# Nanobody design against a Bacteroidota HAD family phosphatase

Target phosphatase: MQPVKNIIFDLGGVILNLDFAAAEKAFHEIGFEDFKDVFAGGHVTSFIKDYEVGIIDDDQFVKEIRNLTKQQNDDQLAIAAWNAMLVDFPKERVAFIKTLKKKYRLFLFSNTNAIHLRSFRKTFSETFEREIFDELFEKAYYSHEIKLRKPAKEAFDFVVKDAGLDASETLFIDDMLVNVEGAREAGLQAVQVTPGKSMLDLGL

Starting nanobody, numbered sequentially along the chain: EVQLQASGGGLVQAGGSLRLSCAASRSIFSGFTTGWYRQAPGKQRELVASIDGDGTTKYPDSVKGRFAISRDNAENTVYLQMNSLKPEDTAVYYCNTAGVLSMEFWGQGTQVTVSS

Backbone model:
Amino acid sequence: MQPVKNIIFDLGGVILNLDFAAAEKAFHEIGFEDFKDVFAGGHVTSFIKDYEVGIIDDDQFVKEIRNLTKQQNDDQLAIAAWNAMLVDFPKERVAFIKTLKKKYRLFLFSNTNAIHLRSFRKTFSETFEREIFDELFEKAYYSHEIKLRKPAKEAFDFVVKDAGLDASETLFIDDMLVNVEGAREAGLQAVQVTPGKSMLDLGL
Amino acid sequence: EVQLQASGGGLVQAGGSLRLSCAASRSIFSGFTTGWYRQAPGKQRELVASIDGDGTTKYPDSVKGRFAISRDNAENTVYLQMNSLKPEDTAVYYCNTAGVLSMEFWGQGTQVTVSS
């Protein structure tokens, strides 16, 4: 096993806490009763997947969400419900990343979207006295901007090439086993943050 | 709520075959990566087959040529055909599909026991 020189972090469930039940409740309150079905698959999932890879823009996405609710006249309610799954950045995780920055080149690779990106950047800045989230990393890669998503091997290949990394010396950290396996297929080292654990438990 | 149901496990003699099924309550397999994983007692869960959104399949060397994953979007089902089974294949087998937004769905496990 090659020594690790670079780390690529996932965001949700690794650095940023998520609460899917909060999103379910928020969507229910604005009249969307099938939230789990939309985010878990089905024909509506295709526009969500397209949004994650930047095929559709914010206005198209919000319109699709509003079409699924009984309160179709309020973009801000749909946006608030969409953002409800984004919780907080535990201070100990951010502090730990800052210590790792002294030893490794650090990168982020997240399956996300433009509405969530603006929201969690704002949350980070408010939590850490105007610090900028992206500055934790040499570069942050967002699926909707690079138009590629995990677990596709092609997506990992792109990030490694763009960042100028040796895959065999790069550690990928994600809470989803399917993404960990995708990174391994691309030649990266990879570890899963298992349920009930955090990135602090990985022995870095 | 989306539910995955894994079935088709059982006891089989070495050299035999089994076909596992992972049925979804809704259409969730098209466009996403679905995998079969196995876990023997005291070991970590390991990937044995995956099929991506484009239909590309992948297998570790330990099962390559013996196992085949396939997807039937019309039936909302993913299959694992297991041929030339060995006692080392004895494990609980799980199916998994990744959704959007870092969501993940796991089926209940199905036991495969390969007798010598």

All structures here are computer predictions, and each outcome is calculated from the modelled interface rather than measured.

## CDR1 and the middle of CDR3

The first mutant changes Arg26 to Lys in CDR1 and Leu101 to Ala in CDR3. Arg26 forms a salt bridge with the target's Asp37, while Leu101 lies against target Phe39, Trp82 and Met85. Predicted binding is stronger, and both changes are kept. Lys26 only brushes Asp37, and Ala101 loses Met85 but retains the aromatic neighbours and a backbone hydrogen bond to target Glu52. A smaller residue may seat the loop more easily, though the contacts don't explain the gain.

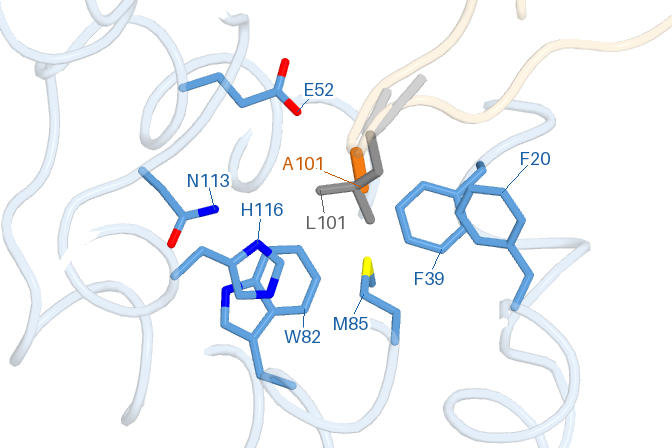
Leu101 to Ala near target Phe39, Glu52, Trp82 and Met85, with the old side chain gray, the new one orange and target residues blue. In every panel, a dashed line is a polar contact in that particular model; the description keeps to bonds found in a majority of the models.

Next come Lys26 to Ser and Phe32 to Tyr, where the phenylalanine rests on the target's Thr45 and Lys49. Predicted affinity is essentially unchanged, so neither is adopted. Tyr32 hydrogen-bonds to Thr45, and Ser26 grazes target Ala40. The new bonding may merely repay the cost of taking a hydroxyl out of water.

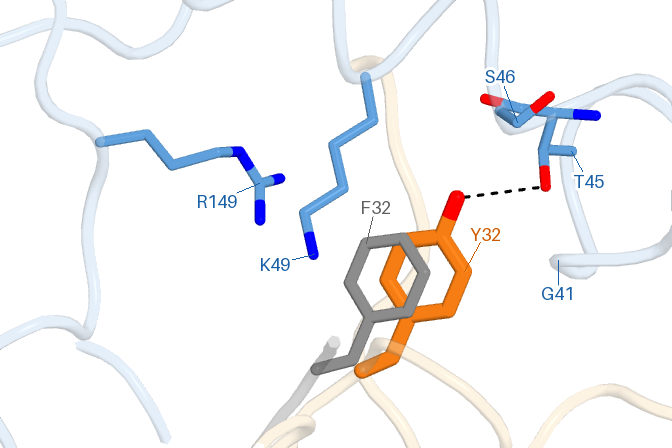
Phe32 to Tyr beside target Thr45 and Lys49.

Ile28 to Ser is paired with Ala101 to Asn. Ile28 covers the target's Ala40, and Ala101 meets target Phe39 and Trp82. The modelled interface deteriorates. Ser28 gives up Ala40, while Asn101 trades Phe39 for Met85. Both put polar groups at nonpolar contacts, a plausible cost.

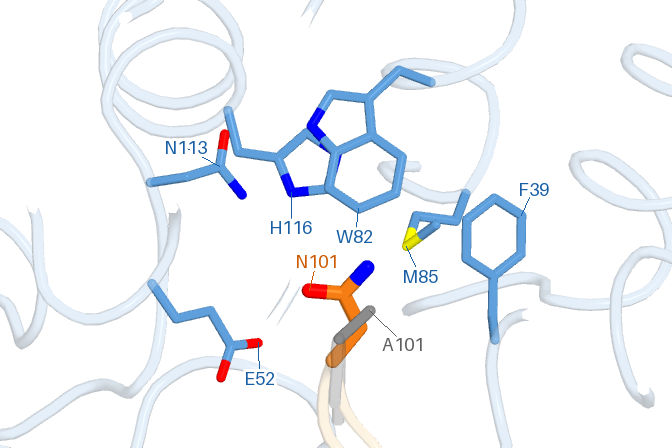
Ala101 to Asn among target Phe39, Glu52, Trp82 and Met85.

Val100 to Phe and Ala101 to Pro alter adjacent CDR3 residues, with the valine nestled among target Phe39, Ile48 and Lys49. Compared with the best design so far, predicted binding is far weaker. No reliable pose emerges. The ring may be too large, and proline lacks the backbone NH that could donate a hydrogen bond to Glu52.

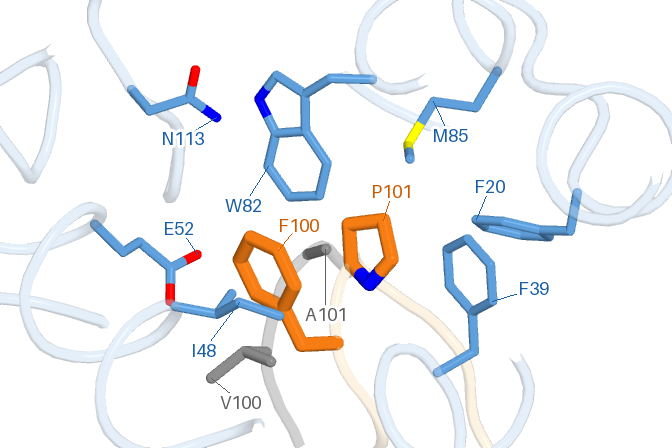
Val100 to Phe and Ala101 to Pro near target Phe39, Ile48, Glu52 and Trp82.

## Contacts across the CDR loops

Another mutant combines Ser27 to Leu, Gly31 to Tyr, Lys58 to Arg and Ser102 to Thr. On the target, Gly31's backbone bonds to Lys49 and Lys58 touches Glu185; Ser27 skims Ala40, and Ser102 skims Leu18, Phe20, Glu52 and Met176. Predicted affinity falls. Tyr31 adds contacts with target Gly42, Thr45 and Ser46, and Arg58 makes a salt bridge with Glu185, but the binder's Ile28 leaves Ala40. The added bulk may displace CDR1.

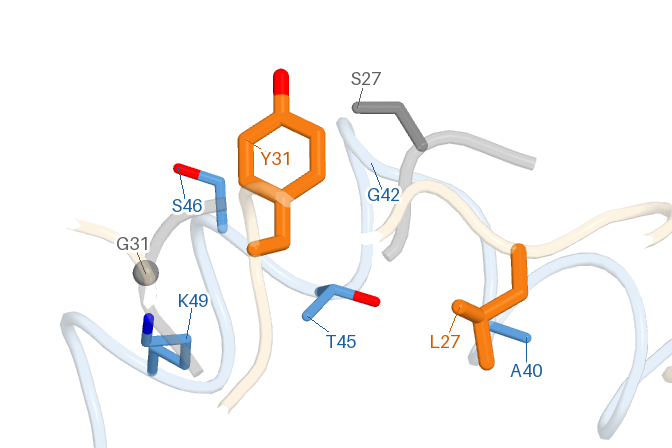
Gly31 to Tyr and Ser27 to Leu by target Ala40, Gly42, Thr45 and Lys49.

Ile28 to Gln, Thr33 to Lys, Ala98 to Ser and Gly99 to Asn come together. Ile28 sits on target Ala40, Thr33 and Ala98 on target Val178, and Gly99 lightly meets target Phe39 and Arg149. This set is expected to reduce affinity sharply. The model cannot place the binder with confidence, perhaps because several nonpolar contacts become polar or charged at once.

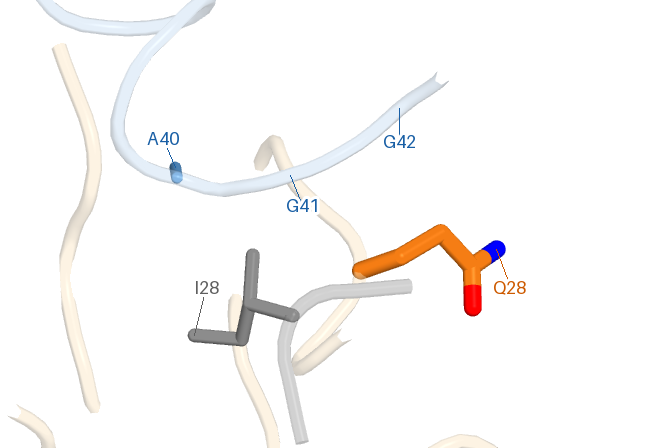
Ile28 to Gln, overlaid on the earlier design's pose, near target Ala40, Gly41 and Gly42.

Within CDR3, the next changes are Val100 to Ile, Ala101 to Leu, Ser102 to Thr and Phe105 to Tyr. Val100 and Ala101 both lean on the target's Phe39, Ser102 has only glancing contacts, and Phe105 just reaches target Lys36. Predicted binding is much weaker, and the pose is uncertain. Leu101 is accommodated in the starting design, so the trouble may be the combined enlargement of neighbouring residues.

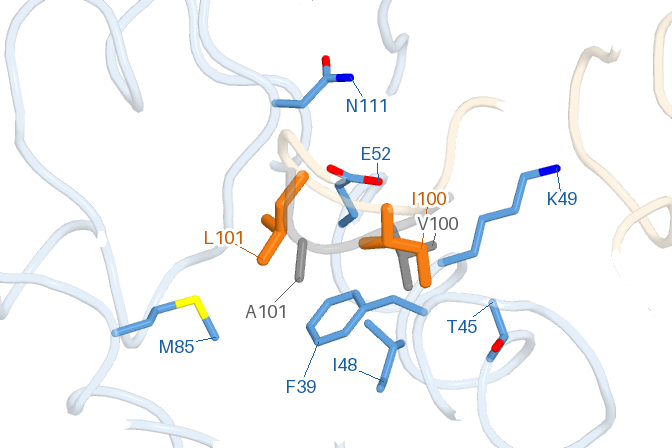
Ala101 to Leu and Val100 to Ile near target Phe39, Ile48, Glu52 and Met85.

Asn96 to Arg accompanies Met103 to Phe. Asn96 has no consistent target contact, whereas Met103 lies against the target's Phe20 and Phe39. The modelled interface deteriorates severely, leaving no dependable pose. A rigid ring may not fit where flexible methionine does, or arginine may disturb the base of CDR3.

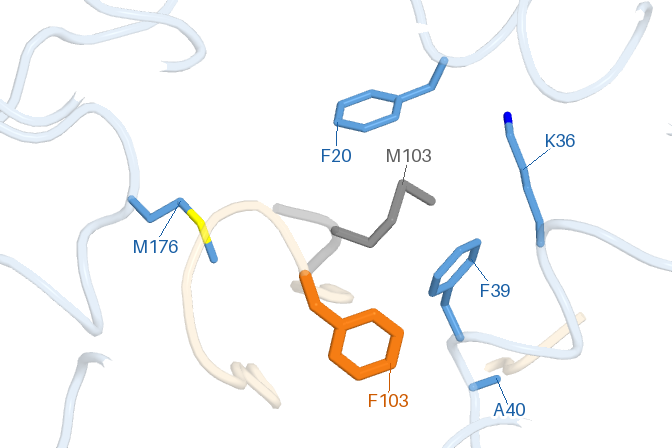
Met103 to Phe, overlaid on the earlier design's pose, near target Phe20, Phe39 and Met176.

Phe32 to Thr and Glu104 to Thr shorten two side chains, the former touching target Thr45 and Lys49 and the latter target Met176. Down goes predicted affinity. Thr32 contacts target Gly41 instead, and Thr104 hardly reaches Met176, suggesting that both sites benefit from longer reach.

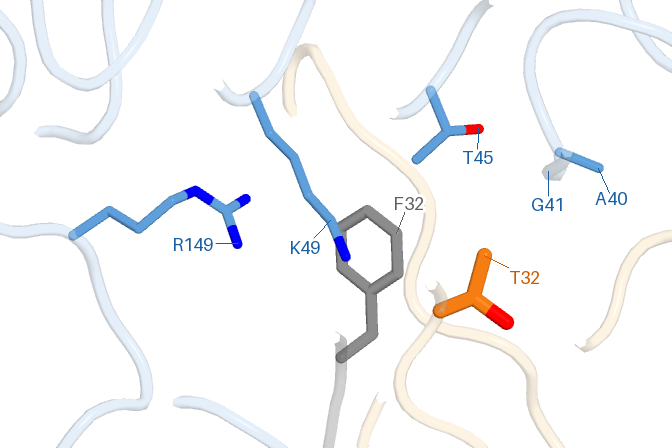
Phe32 to Thr near target Gly41, Thr45 and Lys49.

Ser27 to Ala and Asn96 to Gly affect peripheral positions: Ser27 grazes the target's Ala40, and Asn96 makes no lasting contact. Predicted binding is weaker. Ala27 brushes target Gly41 and Gly42, and Gly96 stays clear of the target. The contacts offer little explanation, although glycine could loosen the base of CDR3.

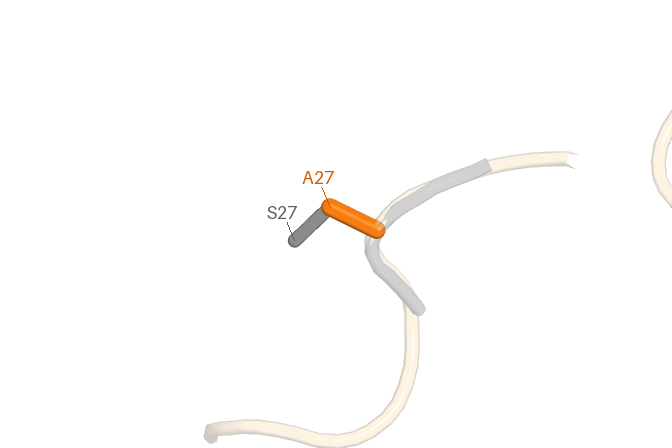
Ser27 to Ala, with the old binder overlaid on the new pose and no target residue close enough to draw.

## CDR2 and the edges of CDR3

Thr56 to Arg in CDR2 is tried with Ser102 to Asn. Thr56 has no regular partner, and Ser102 only skims target Leu18 and its surroundings. The modelled interface improves greatly, making this the best design so far. Arg56 forms a salt bridge with the target's Glu154, Asn102 settles against Leu18, and the binder's Val2 picks up target Ala40. Reaching an unused acidic residue is an attractive explanation, but the two changes are not tested separately.

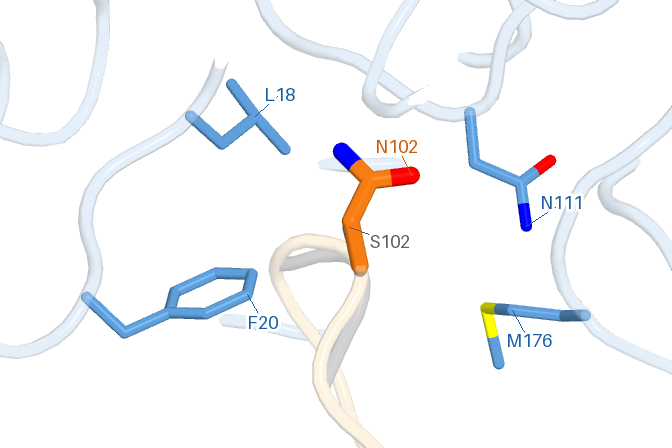
Ser102 to Asn beside target Leu18, Phe20, Asn111 and Met176.

On this new background, Gly31 to Gln is combined with Asn96 to Thr. Gly31 still bonds through its backbone to target Lys49, and Asn96 now just touches target Val178. Predicted affinity falls steeply, with no trustworthy pose. Neither original side chain offers much contact, so these residues may matter for loop shape.

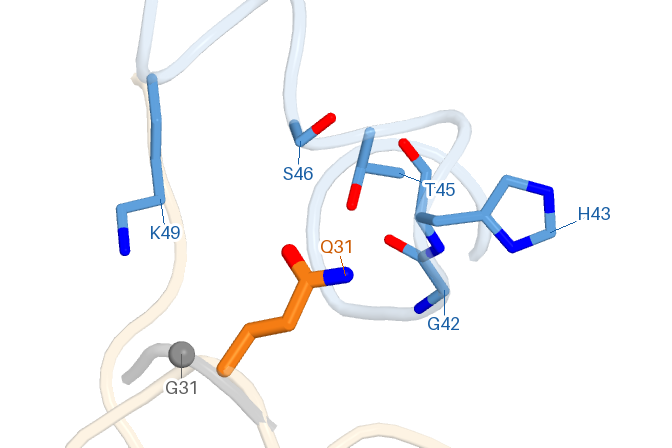
Gly31 to Gln near target Gly42, Thr45, Ser46 and Lys49.

## Around the target's Asp37, Ala40 and Val178

The following mutant carries Lys26 to Arg, Phe32 to Tyr, Ala98 to Ile and Gly99 to Phe. In the best design so far, Lys26 forms a salt bridge with target Asp37, Phe32 rests on target Lys49, Ala98 brushes target Met176 and Val178, and Gly99's backbone bonds to target Arg149. Predicted binding is far weaker. Arg26 keeps the bridge, Tyr32 bonds to target Thr45, and Ile98 presses on Met176 and Val178. However, Phe99 meets target Ala40 and loses the Arg149 bond, while the binder's Val100 loses target Lys49 and Glu52. Bulk at 98 and 99 probably shifts CDR3.

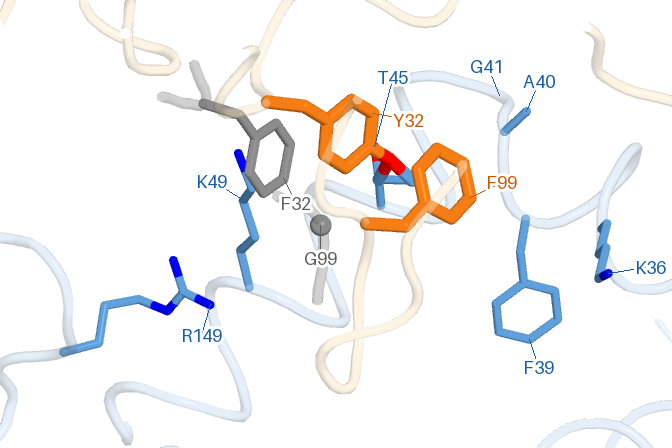
Phe32 to Tyr and Gly99 to Phe near target Ala40, Thr45, Lys49 and Arg149.

Lys26 to Leu and Gly31 to Phe replace the partners of the target's Asp37 and Lys49. The pair is expected to reduce affinity. Leu26 touches Asp37 and target Ala40 but cannot form a salt bridge, while Phe31 keeps the backbone bond and adds target Thr45. Either the lost charge or the loss of glycine's conformational freedom could be responsible.

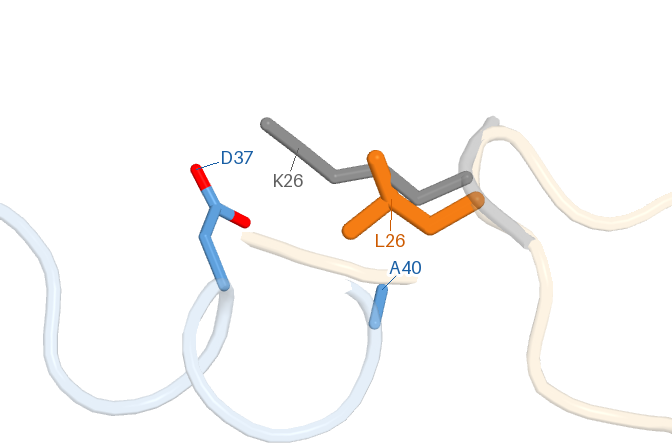
Lys26 to Leu beside target Asp37 and Ala40.

Asn96 to Gly returns, this time with Phe105 to Leu. Asn96 grazes target Val178, and Phe105 now lies on target Ala40. Predicted affinity drops a long way. Leu105 scarcely reaches Ala40, and elsewhere the binder's Thr33 leaves Val178 and Arg56 loses its bridge to target Glu154. Such distant losses suggest that the whole binder shifts.

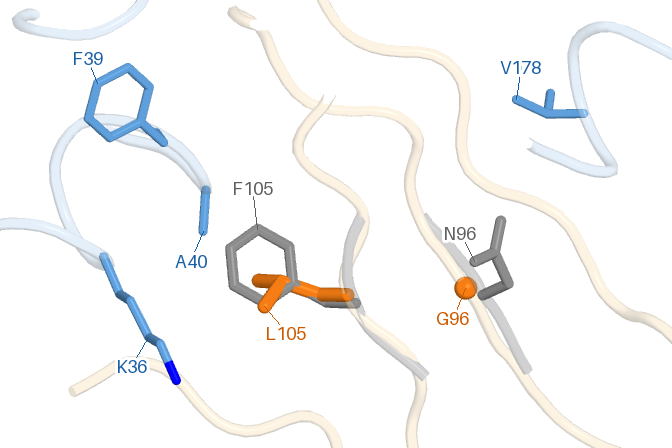
Phe105 to Leu and Asn96 to Gly with target Lys36, Phe39, Ala40 and Val178.

Lys26 to His and Asn102 to Trp change the residues facing the target's Asp37 and Leu18, respectively. The modelled interface deteriorates. His26 hydrogen-bonds to Asp37 in place of the salt bridge. Trp102 spreads over target Leu18, Phe20, Met85, Leu86, Thr112 and His116, yet the binder's Ala101 loses target Phe39. The indole may win its contacts at the expense of the loop's fit.

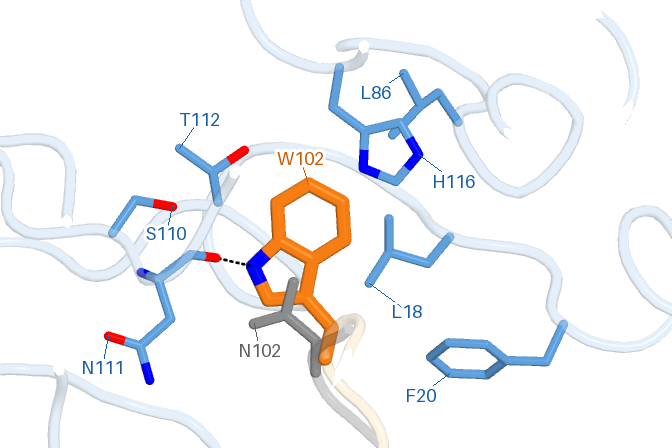
Asn102 to Trp among target Leu18, Phe20, Leu86, Thr112 and His116.

Ile28 to Val, Thr33 to Val, Lys58 to Arg and Phe105 to Trp form another set. Ile28 and Phe105 both touch target Ala40, and Thr33 meets target Pro151 and Val178. Lys58 has a salt bridge to target Glu185 and a hydrogen bond to the backbone of target Glu181. Predicted binding is stronger, and all four changes are kept. The partners stay the same, except that Arg58 lacks the Glu181 bond and the binder's Ala98 closes onto Val178. Swapping threonine's hydroxyl for a methyl plausibly suits that nonpolar patch, though no single change can be credited.

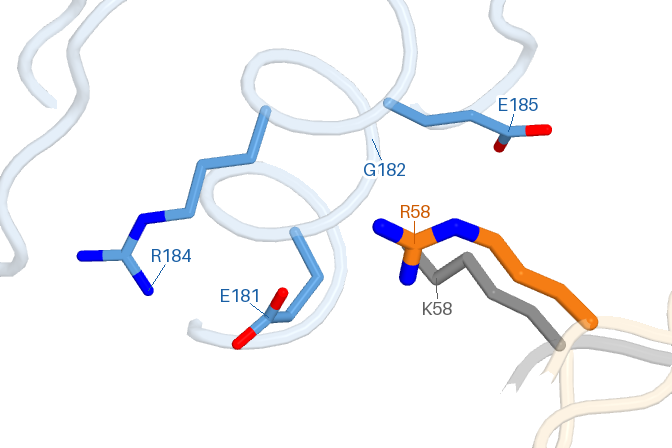
Lys58 to Arg near target Glu181 and Glu185.

## What the target wants from a binder

That last mutant is the best design overall, with a confidently modelled interface and much stronger predicted binding than the start. It carries Lys26, Val28, Val33, Arg56, Arg58, Ala101, Asn102 and Trp105.

Its sequence: EVQLQASGGGLVQAGGSLRLSCAASKSVFSGFVTGWYRQAPGKQRELVASIDGDGRTRYPDSVKGRFAISRDNAENTVYLQMNSLKPEDTAVYYCNTAGVANMEWWGQGTQVTVSS

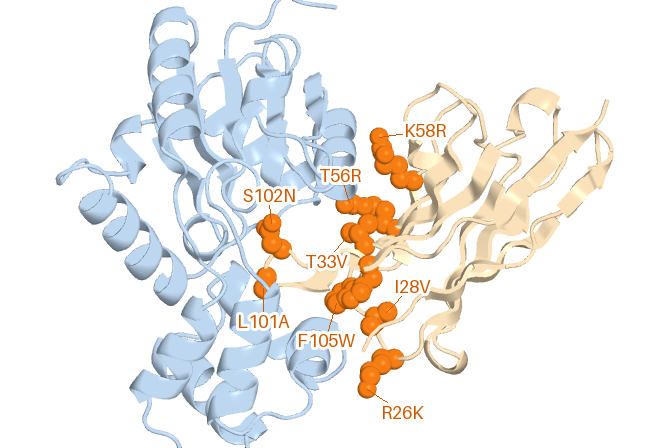
The final complex, with the target pale blue, the binder pale orange and side chains that differ from the start as orange spheres.

The predictions favor a compact CDR3. Val100, Ala101 and Met103 cover the target's Phe20, Phe39, Ile48 and Trp82, while the backbones of Gly99 and Ala101 bond to target Arg149 and Glu52. Modestly sized Asn102 meets target Leu18, and the longer Glu104 reaches target Met176.

Around that core, they favor nonpolar side chains at binder positions 28, 33 and 98, facing target Ala40, Pro151 and Val178, and aromatic rings at 32 and 105. Framework Tyr37, Arg45 and Trp106 rest on target Leu177, though they are never varied. Positive charges at binder positions 26, 56 and 58 complement the target's Asp37, Glu154 and Glu185, with the caveat that Ser26 is tolerated alongside Tyr32.

The predictions argue against crowding binder positions 98 to 103, making position 28 polar, or replacing Gly31, Gly99 or Asn96. Since every mutant combines changes, these preferences are inferences, but extra contacts repeatedly fail to raise predicted affinity when existing ones are lost.